Reshaping a minibinder against a bacterial oxidoreductase

The target is a bacterial deazaflavin-dependent oxidoreductase of the nitroreductase family.

Target sequence: MLYDLRVLDASDDNWPISKQYQRLMNTGDSVSIIQRIENLTYKIANPIVKALLRSPLHKIASGSLTLLHFTGRKSGRRFVTPLSYVRKQDTVWLLSAHSTRWWMNLRGSDAVVALEIARTTYTGKARLWETDSTELRDRVRRYLSALPRDAKVYGIKLDNNKIPDESSLIKAAPQLVFVEIQLVS

The site is mostly helical, with adjoining loops and both hydrophobic and charged patches. Our binder has 94 residues and four helices.

Starting binder sequence: GPKINFYKMYNLLIIALDIFANLLISKISLSEKDKELLKKLFKGAFKLYREFEEELGIELGSEQDFIDDLSENKNIDKETARQILEELFEFVNQ

Predicted structure:
């Protein structure tokens, strides 16, 4: 068996913060290790997800995953990255964290981007909320109600009606970036 | 920060489970090429997740956590979510 989640049985929910975890947090080695693992994820997972989203099989993923095309603000190079998304007619929402940094290339009023959604390419104008606000929190609530699987990434708890717990949302909000893309064609 | 990066790896498996659930619901007939693509996706996600946990000596989520999250995210009962997870393991090991 290639994967066996039962080896890590949840019946021991009280696993302590291990000395390895605490050691990593104290030495800075965790930052280097995390960066290496993120690089491997980018190099391995992203090409496979791109291939899936560009294939005839895309429908099993394209309802919630898009390919965002943007231009790097410093290099001028074109980049393509897979992202979770929510779409309401001609409006697309993306949620991210400040630490992911890709969103910085969309700064500026009405930055132009392209999205591949279900193998159709759209052009759109992006608007950002990168600072905690009532507007940001309202948009995050609507996003997570439509795509609840992303809540845990940000430490946001949802009730049975997919409404974010206010305490967890308020705690997460300073680290969040919300992107709205208005599709134009 | 580091906590968000940890949950990104967990979320990779949640996304894989969501995709597999969509596959089962869709009843799409898979070509051999499509089967190989999906096996790469799912095996890759599990491999990255397991390597992440082993390298750092931590546990991000249990089998029950994945069952609970899939149940909530897809609005299905937990026994159905458990069966979907079991079918994914069988699919990957074919």
């Amino acid at each position: 068996m290639l994967y066996d989640l039962r080896v890590l049985d949840a019946s021991d929910d009280n696993w302590p913060i291990s000395k390895q975890y605490q050691r990593l947090m104290n030495t800075g080695d965790s930052v280097s290790i995390i960066q290496r693992i993120e690089n491997l994820t980018y190099k391995i997972a992203n090409p496979i997800v791109k291939a899936l989203l560009r294939s005839p099989l895309h429908k099993i993923a394209s309802g919630s995953l898009t390919l965002l095309h943007f231009t790097g603000r410093k290099s001028g190079r074109r980049f393509v990255t897979p992202l979770s998304y929510v779409r309401k007619q001609d409006t697309v929402w993306l949620l991210s964290a400040h630490s992911t940094r890709w969103w910085m290339n969309l700064r500026g009023s009405d930055a132009v981007v392209a999205l591949e959604i279900a193998r159709t390419t759209y052009t759109g104008k992006a608007r950002l909320w990168e600072t905690d606000s009532t507007e940001l929190r309202d948009r995050v609530r609507r996003y997570l109600s439509a795509l609840p699987r992303d809540a845990k990434v940000y430490g946001i708890k949802l009730d049975n009606n997919k409404i974010p717990d206010e305490s967890s949302l308020i705690k997460a909000a300073p680290q969040l970036v919300f992107v709205e893309i208005q599709l134009v064609s | 920060g580091p906590k968000i990066n940890f949950y990104k790896m967990y979320n990779l498996l949640i996304i894989a489970l969501d995709i597999f659930a969509n596959l089962l619901i869709s009843k799409i007939s898979l070509s051999e090429k499509d089967k190989e693509l999906l096996k790469k996706l799912f095996k890759g996600a599990f491999k990255l997740y397991r390597e992440f946990e082993e390298e750092l000596g931590i546990e991000l989520g249990s089998e029950q956590d994945f069952i609970d999250d899939l149940s909530e995210n897809k609005n299905i009962d937990k026994e159905t979510a458990r069966q979907i997870l079991e079918e994914l393991f069988e699919f990957v090991n074919q």

At the outset, the binder's first two helices cover the target's Ile48, Leu52, Leu57 and Ile60, while its first and third meet the target's Arg149 and Lys152. All structures and outcomes here are computational predictions, not measurements. Each design makes replacements in the parent sequence, the best binder so far, and is compared with it.

Design 1. With tyrosine in place of Phe89, in the binder's fourth helix, predicted binding is unchanged. Phenylalanine rests against the target's Tyr3 and Leu5, whereas tyrosine meets the neighbouring Met1 and Leu2 as the binder shifts. One set of nonpolar contacts seems to be traded for a comparable one, and the parent sequence stays.

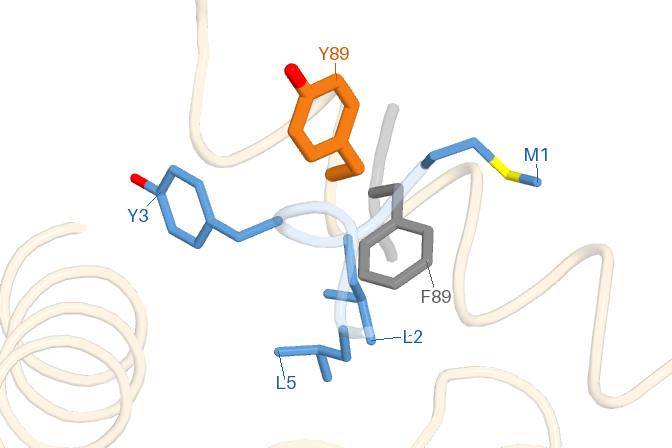
Tyrosine in place of Phe89 beside target Met1, Leu2, Tyr3 and Leu5, with the old side chain gray, the new one orange and target residues blue. Here and below, any dashes link polar atoms that lie close in one sampled model; only those that persist from model to model count as bonds in the text.

Design 2. Leucine in place of Tyr10, in the first helix, is predicted to weaken binding. Both side chains touch the target's Lys152, and nearby contacts rearrange: binder Ile14 now meets Arg149 and Lys152, while binder Ile15 loses Arg149. An aromatic ring may suit the lysine's long chain and positive charge better than leucine does. Tyr10 stays.

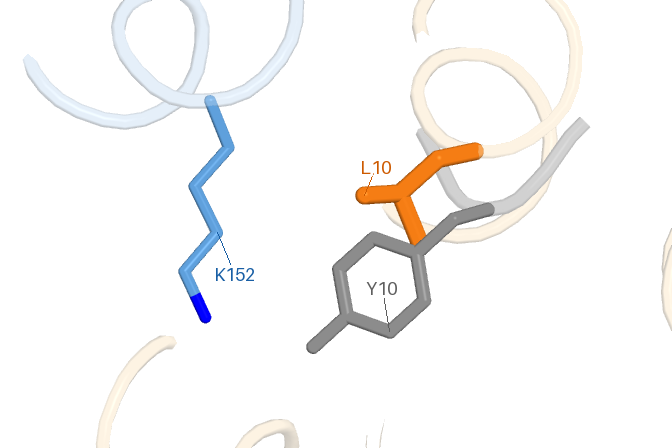
Leucine in place of Tyr10, with target Lys152.

Design 3. This design has arginine in place of Asp18, in the first helix, and phenylalanine in place of Glu59, in a loop. Predicted binding is sharply reduced, and the binder can no longer be placed reliably. Asp18 forms a salt bridge with the target's Arg149, so arginine would turn attraction into repulsion, while Glu59 only grazes the target's Leu8 and Asp9. The charge reversal is the likelier cause, though the pair cannot be separated. Neither is kept.

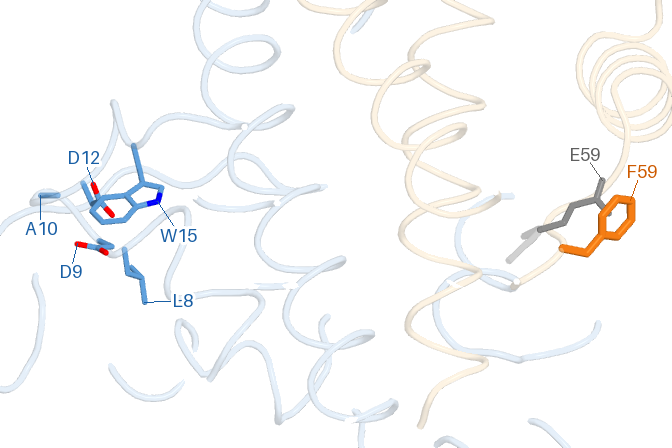
Phenylalanine in place of Glu59, with target Leu8, Asp9, Ala10, Asp12 and Trp15.

Design 4. Lysine goes in place of Tyr10, and the modelled interaction gets weaker. Where the ring lay against the target's Lys152, two positive charges now sit close together, and the binder shifts. Repulsion probably contributes, but uncharged leucine also falls short here, so losing the ring may be the common problem. The parent sequence stands.

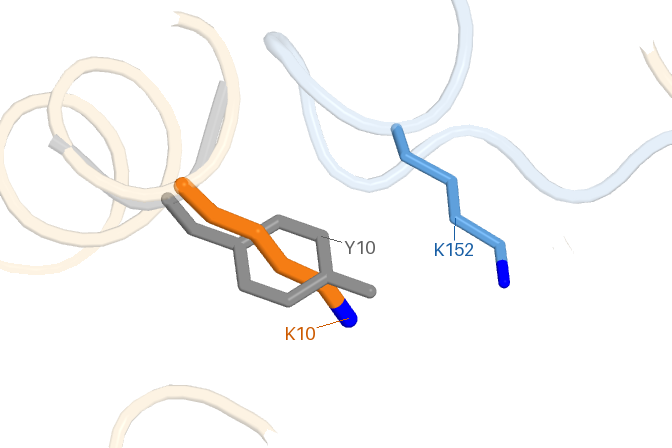
Lysine in place of Tyr10, with target Lys152.

Design 5. Together, lysine in place of Ile19 (first helix) and glutamate in place of Leu37 (second helix) are predicted to diminish binding greatly, leaving no trustworthy model of the complex. In the parent sequence, Ile19 nestles against the target's Leu52, Ile60 and Ala61, and Leu37 against its Ala51 and Leu52. Burying charges on such an oily surface strips them of water, which probably explains the loss, although their separate shares are unknown. Both are discarded.

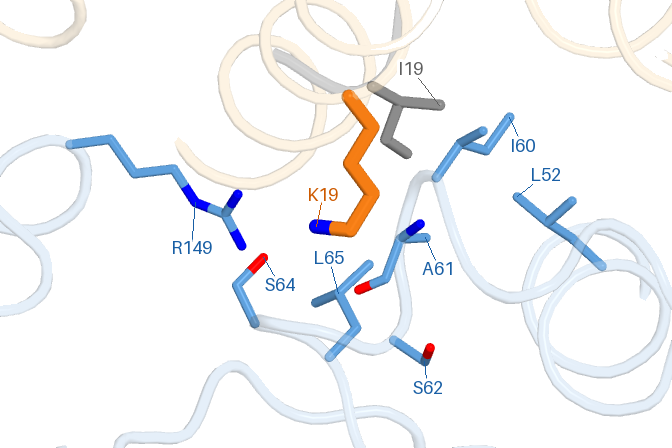
Lysine in place of Ile19, laid onto the parent's pose, near target Leu52, Ile60, Ala61 and Leu65.

Design 6. Isoleucine in place of Phe66, in the third helix, leaves predicted binding about the same. The phenylalanine touches the target's Leu5, while the smaller isoleucine finds no lasting partner and the binder moves. That contact appears dispensable, but the replacement offers no gain and is not adopted.

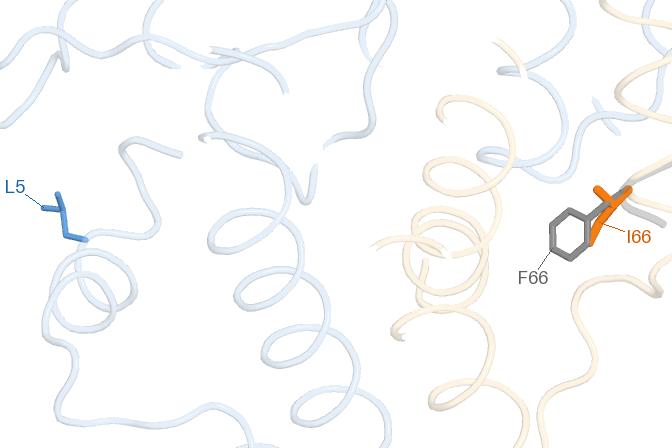
Isoleucine in place of Phe66, with target Leu5.

Design 7. With isoleucine in place of Phe89, the modelled interaction holds steady. Isoleucine keeps the contact with the target's Leu5 and gives up the one with Tyr3. Taken with the tyrosine result, this suggests that the position accepts either an aromatic or a branched side chain. Phe89 remains.

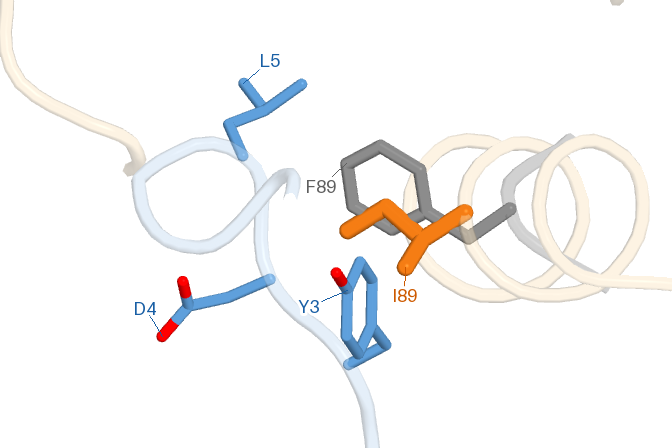
Isoleucine in place of Phe89, with target Tyr3, Asp4 and Leu5.

Design 8. Leucine in place of Lys43, in the second helix, makes no real difference to predicted binding. The lysine has no consistent partner, whereas leucine reaches the target's Trp15. Leucine suits an aromatic neighbour, but this added contact seems to count for little, and the parent sequence is retained.

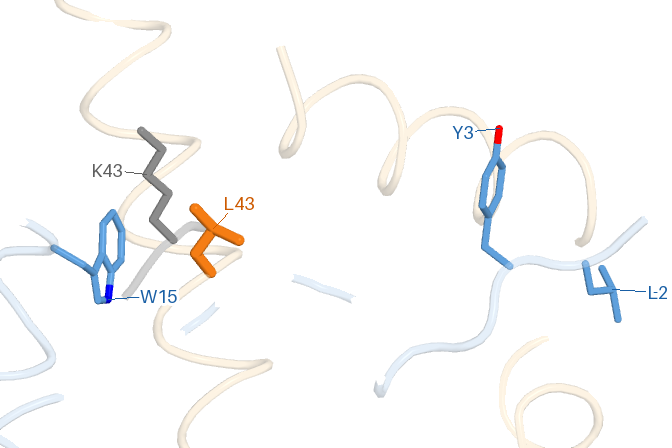
Leucine in place of Lys43, with target Leu2, Tyr3 and Trp15.

Design 9. Lysine in place of Arg50, also in the second helix, is level with the parent sequence by the score. Arginine only brushes the target's Val7, and lysine makes no regular contact. The binder shifts and its Ile14 meets the target's Arg149, but conserving the charge at such a marginal position apparently changes little. Arg50 stays.

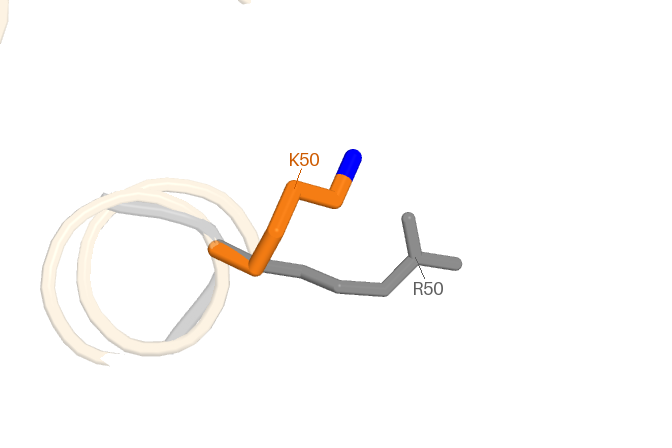
Lysine in place of Arg50, with the old binder laid onto the new pose and no target residue near enough to draw.

Design 10. Aspartate in place of Asn5 (first helix) and glutamine in place of Asn73 (third helix) are predicted to weaken binding. Asn5 lies against the target's Ile34 and hydrogen-bonds to its Glu38, while aspartate sets a negative charge beside that glutamate, and the binder shifts. Gln73 touches the target's Arg149 just as asparagine does. The acidic pairing is therefore the more plausible cause, though it is not tested alone. Both are dropped.

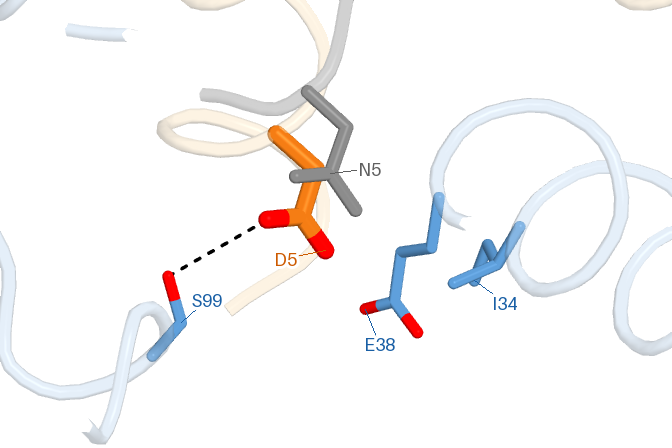
Aspartate in place of Asn5, with target Ile34, Glu38 and Ser99.

Design 11. The first helix takes arginine in place of Lys8 and methionine in place of Tyr10, and the second takes arginine in place of Lys40. The result is inferior by the score. Lys8 makes only glancing contacts, whereas Arg8 gains a salt bridge to the target's Glu38, a hydrogen bond to Ser99 and packing on Val153. Position 40 remains marginal, but Met10 loses the target's Lys152 and binder Asn5 loses Ile34. Removing Tyr10 may again be costly, though this combination cannot establish that. None is carried forward.

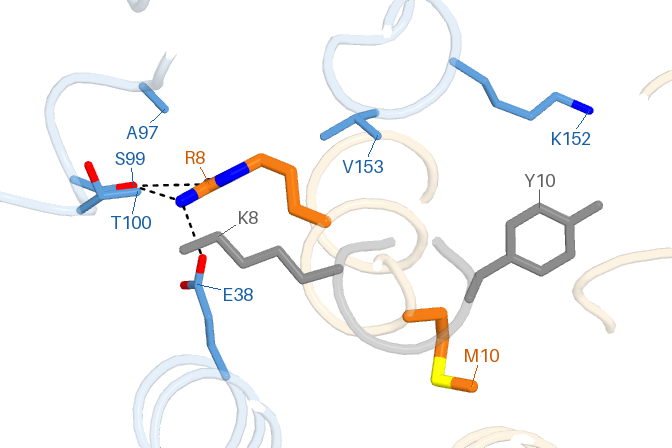
Arginine in place of Lys8 and methionine in place of Tyr10, with target Glu38, Ser99, Lys152 and Val153 among the residues drawn.

Design 12. With isoleucine in place of Leu48, in the second helix, predicted binding is improved. Both residues lie against the target's Thr41, but the binder settles differently and its Leu56 now reaches the target's Tyr21. Isoleucine branches closer to the backbone, which may seat this helix more snugly, although the contacts give only a partial explanation. This becomes the parent sequence.

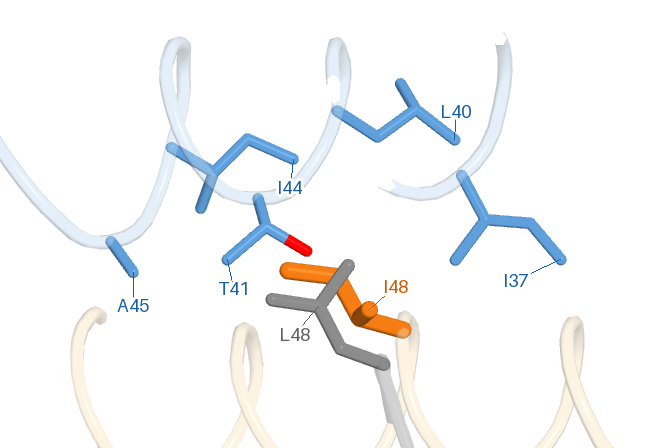
Isoleucine in place of Leu48, with target Ile37, Leu40, Thr41, Ile44 and Ala45.

Design 13. Leucine in place of Asn5 and phenylalanine in place of Glu72, in the third helix, are predicted to boost binding. In this parent, Asn5 touches just the target's Ile34, a natural partner for leucine, which keeps the contact. Phe72 preserves a backbone hydrogen bond to the target's Lys162 and adds packing against Leu158, Asp159 and Lys162. Binder Asn75 also gains a hydrogen bond to Lys162. Better nonpolar packing at either position could account for the gain, and both replacements join the parent sequence.

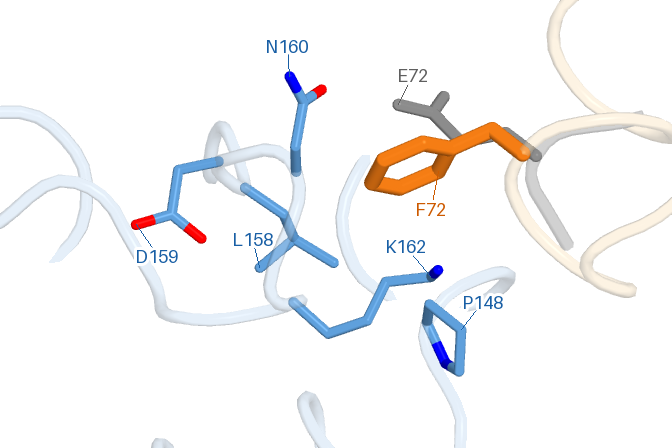
Phenylalanine in place of Glu72, with target Pro148, Leu158, Asp159, Asn160 and Lys162.

Design 14. With glutamate in place of Asp18, arginine in place of Glu59 and lysine in place of Glu63, in the third helix, the modelled interaction gets stronger. The longer Glu18 keeps the salt bridge to the target's Arg149 and also lies along its side chain. Glu59 and Glu63 have no stable partners in the parent. As the binder shifts, Arg59 hydrogen-bonds to the backbone of the target's Val7 and rests on Ala10 and Trp15, while Lys63 makes a backbone-to-backbone hydrogen bond with Leu8 and touches Leu8 and Asp9. Positive side chains plausibly suit this aspartate-bearing stretch better than glutamates, but credit belongs to the set. All three are carried forward.

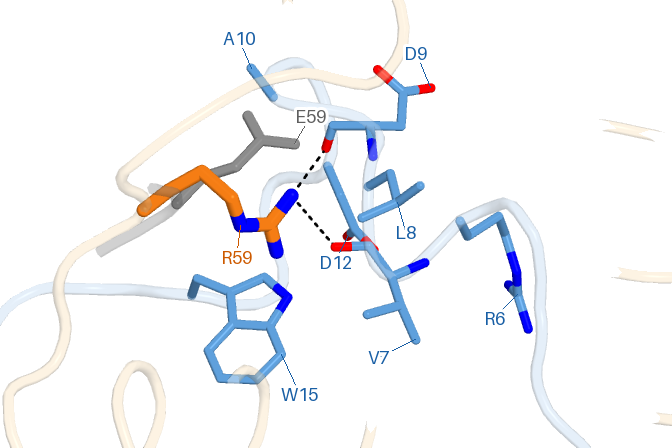
Arginine in place of Glu59, with target Val7, Asp9, Ala10, Asp12 and Trp15 among the residues drawn.

Design 15. This design has tyrosine in place of Phe6, in the first helix, lysine in place of Arg50 and phenylalanine in place of Lys63. Predicted binding is essentially unchanged. Position 6 still skims the target's Tyr21, and position 50 still lacks a partner. Phe63 gives up the contacts with the target's Leu8 and Asp9 and only grazes Leu2. The binder shifts, its Tyr10 leaving the target's Lys152 and its Lys8 forming a salt bridge with Glu38, so losses and gains may cancel. The parent sequence stays.

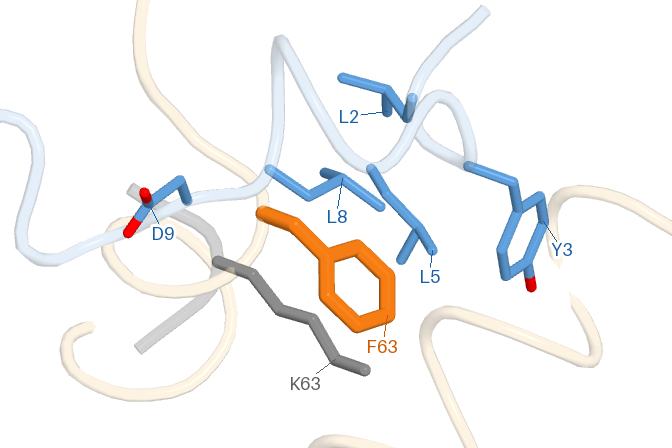
Phenylalanine in place of Lys63, with target Leu2, Tyr3, Leu5, Leu8 and Asp9.

Design 16. Glycine in place of Tyr7 (first helix), alanine in place of Phe52 (second helix) and aspartate in place of Asn75 (a loop) leave the modelled interaction much as it was. Gly7 loses most of tyrosine's contact with the target's Lys152 and Val153, while Ala52 still touches Ile37. Asp75 turns a hydrogen bond with the target's Lys162 into a salt bridge, and binder Ile4 now meets Val153 and Tyr154. These gains may offset the missing rings. The replacements are not kept.

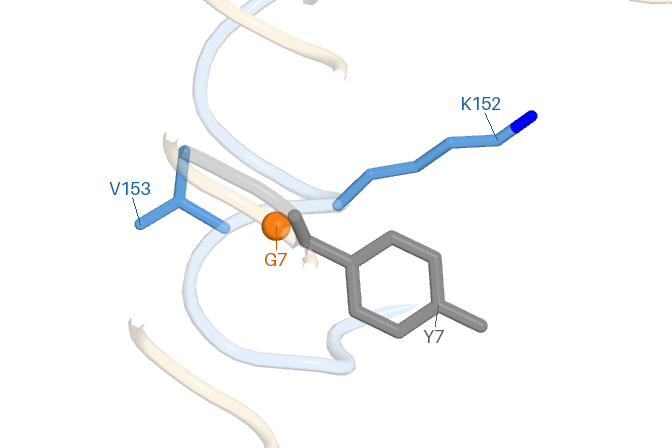
Glycine in place of Tyr7, with target Lys152 and Val153.

The best binder is design 14, which carries Leu5, Glu18, Ile48, Arg59, Lys63 and Phe72. Its predicted binding is greatly improved over the start, and its interface is modelled with confidence.

Final binder sequence: GPKILFYKMYNLLIIALEIFANLLISKISLSEKDKELLKKLFKGAFKIYREFEEELGIRLGSKQDFIDDLSFNKNIDKETARQILEELFEFVNQ

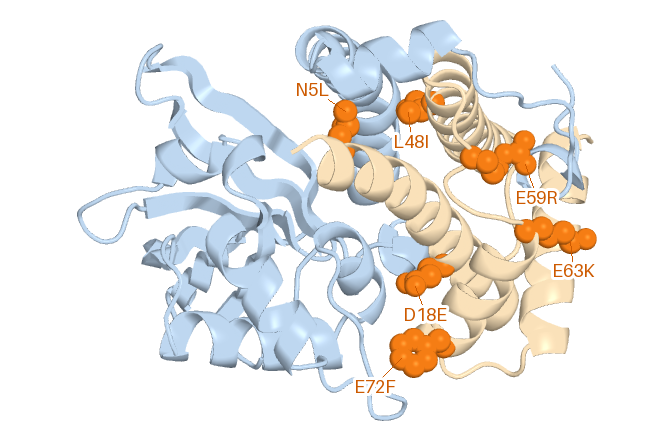
The final complex, with the target pale blue, the binder pale orange and the side chains that differ from the start as orange spheres.

For this target, the predictions favor a hydrophobic face, including binder Ile19 and Leu37, over the target's Leu52, Ile60 and their neighbours. They favor an acidic residue at binder position 18 opposite the target's Arg149, tyrosine at 10 near Lys152, and isoleucine over leucine at 48, which finally rests on the target's Ile44 and Ala45.

Other preferences come from grouped replacements and are less certain: leucine at binder position 5 against the target's Ile34, phenylalanine at 72 against its Leu158 and Lys162, and long positive side chains at 59 and 63 beside its N-terminal stretch, though 63 can change without a net predicted cost. Binder positions 43, 50, 66 and 89 tolerate the alternatives tried. The predictions argue against burying charges in the hydrophobic face, giving up Tyr10, and setting like charges beside the target's Glu38, Arg149 or Lys152.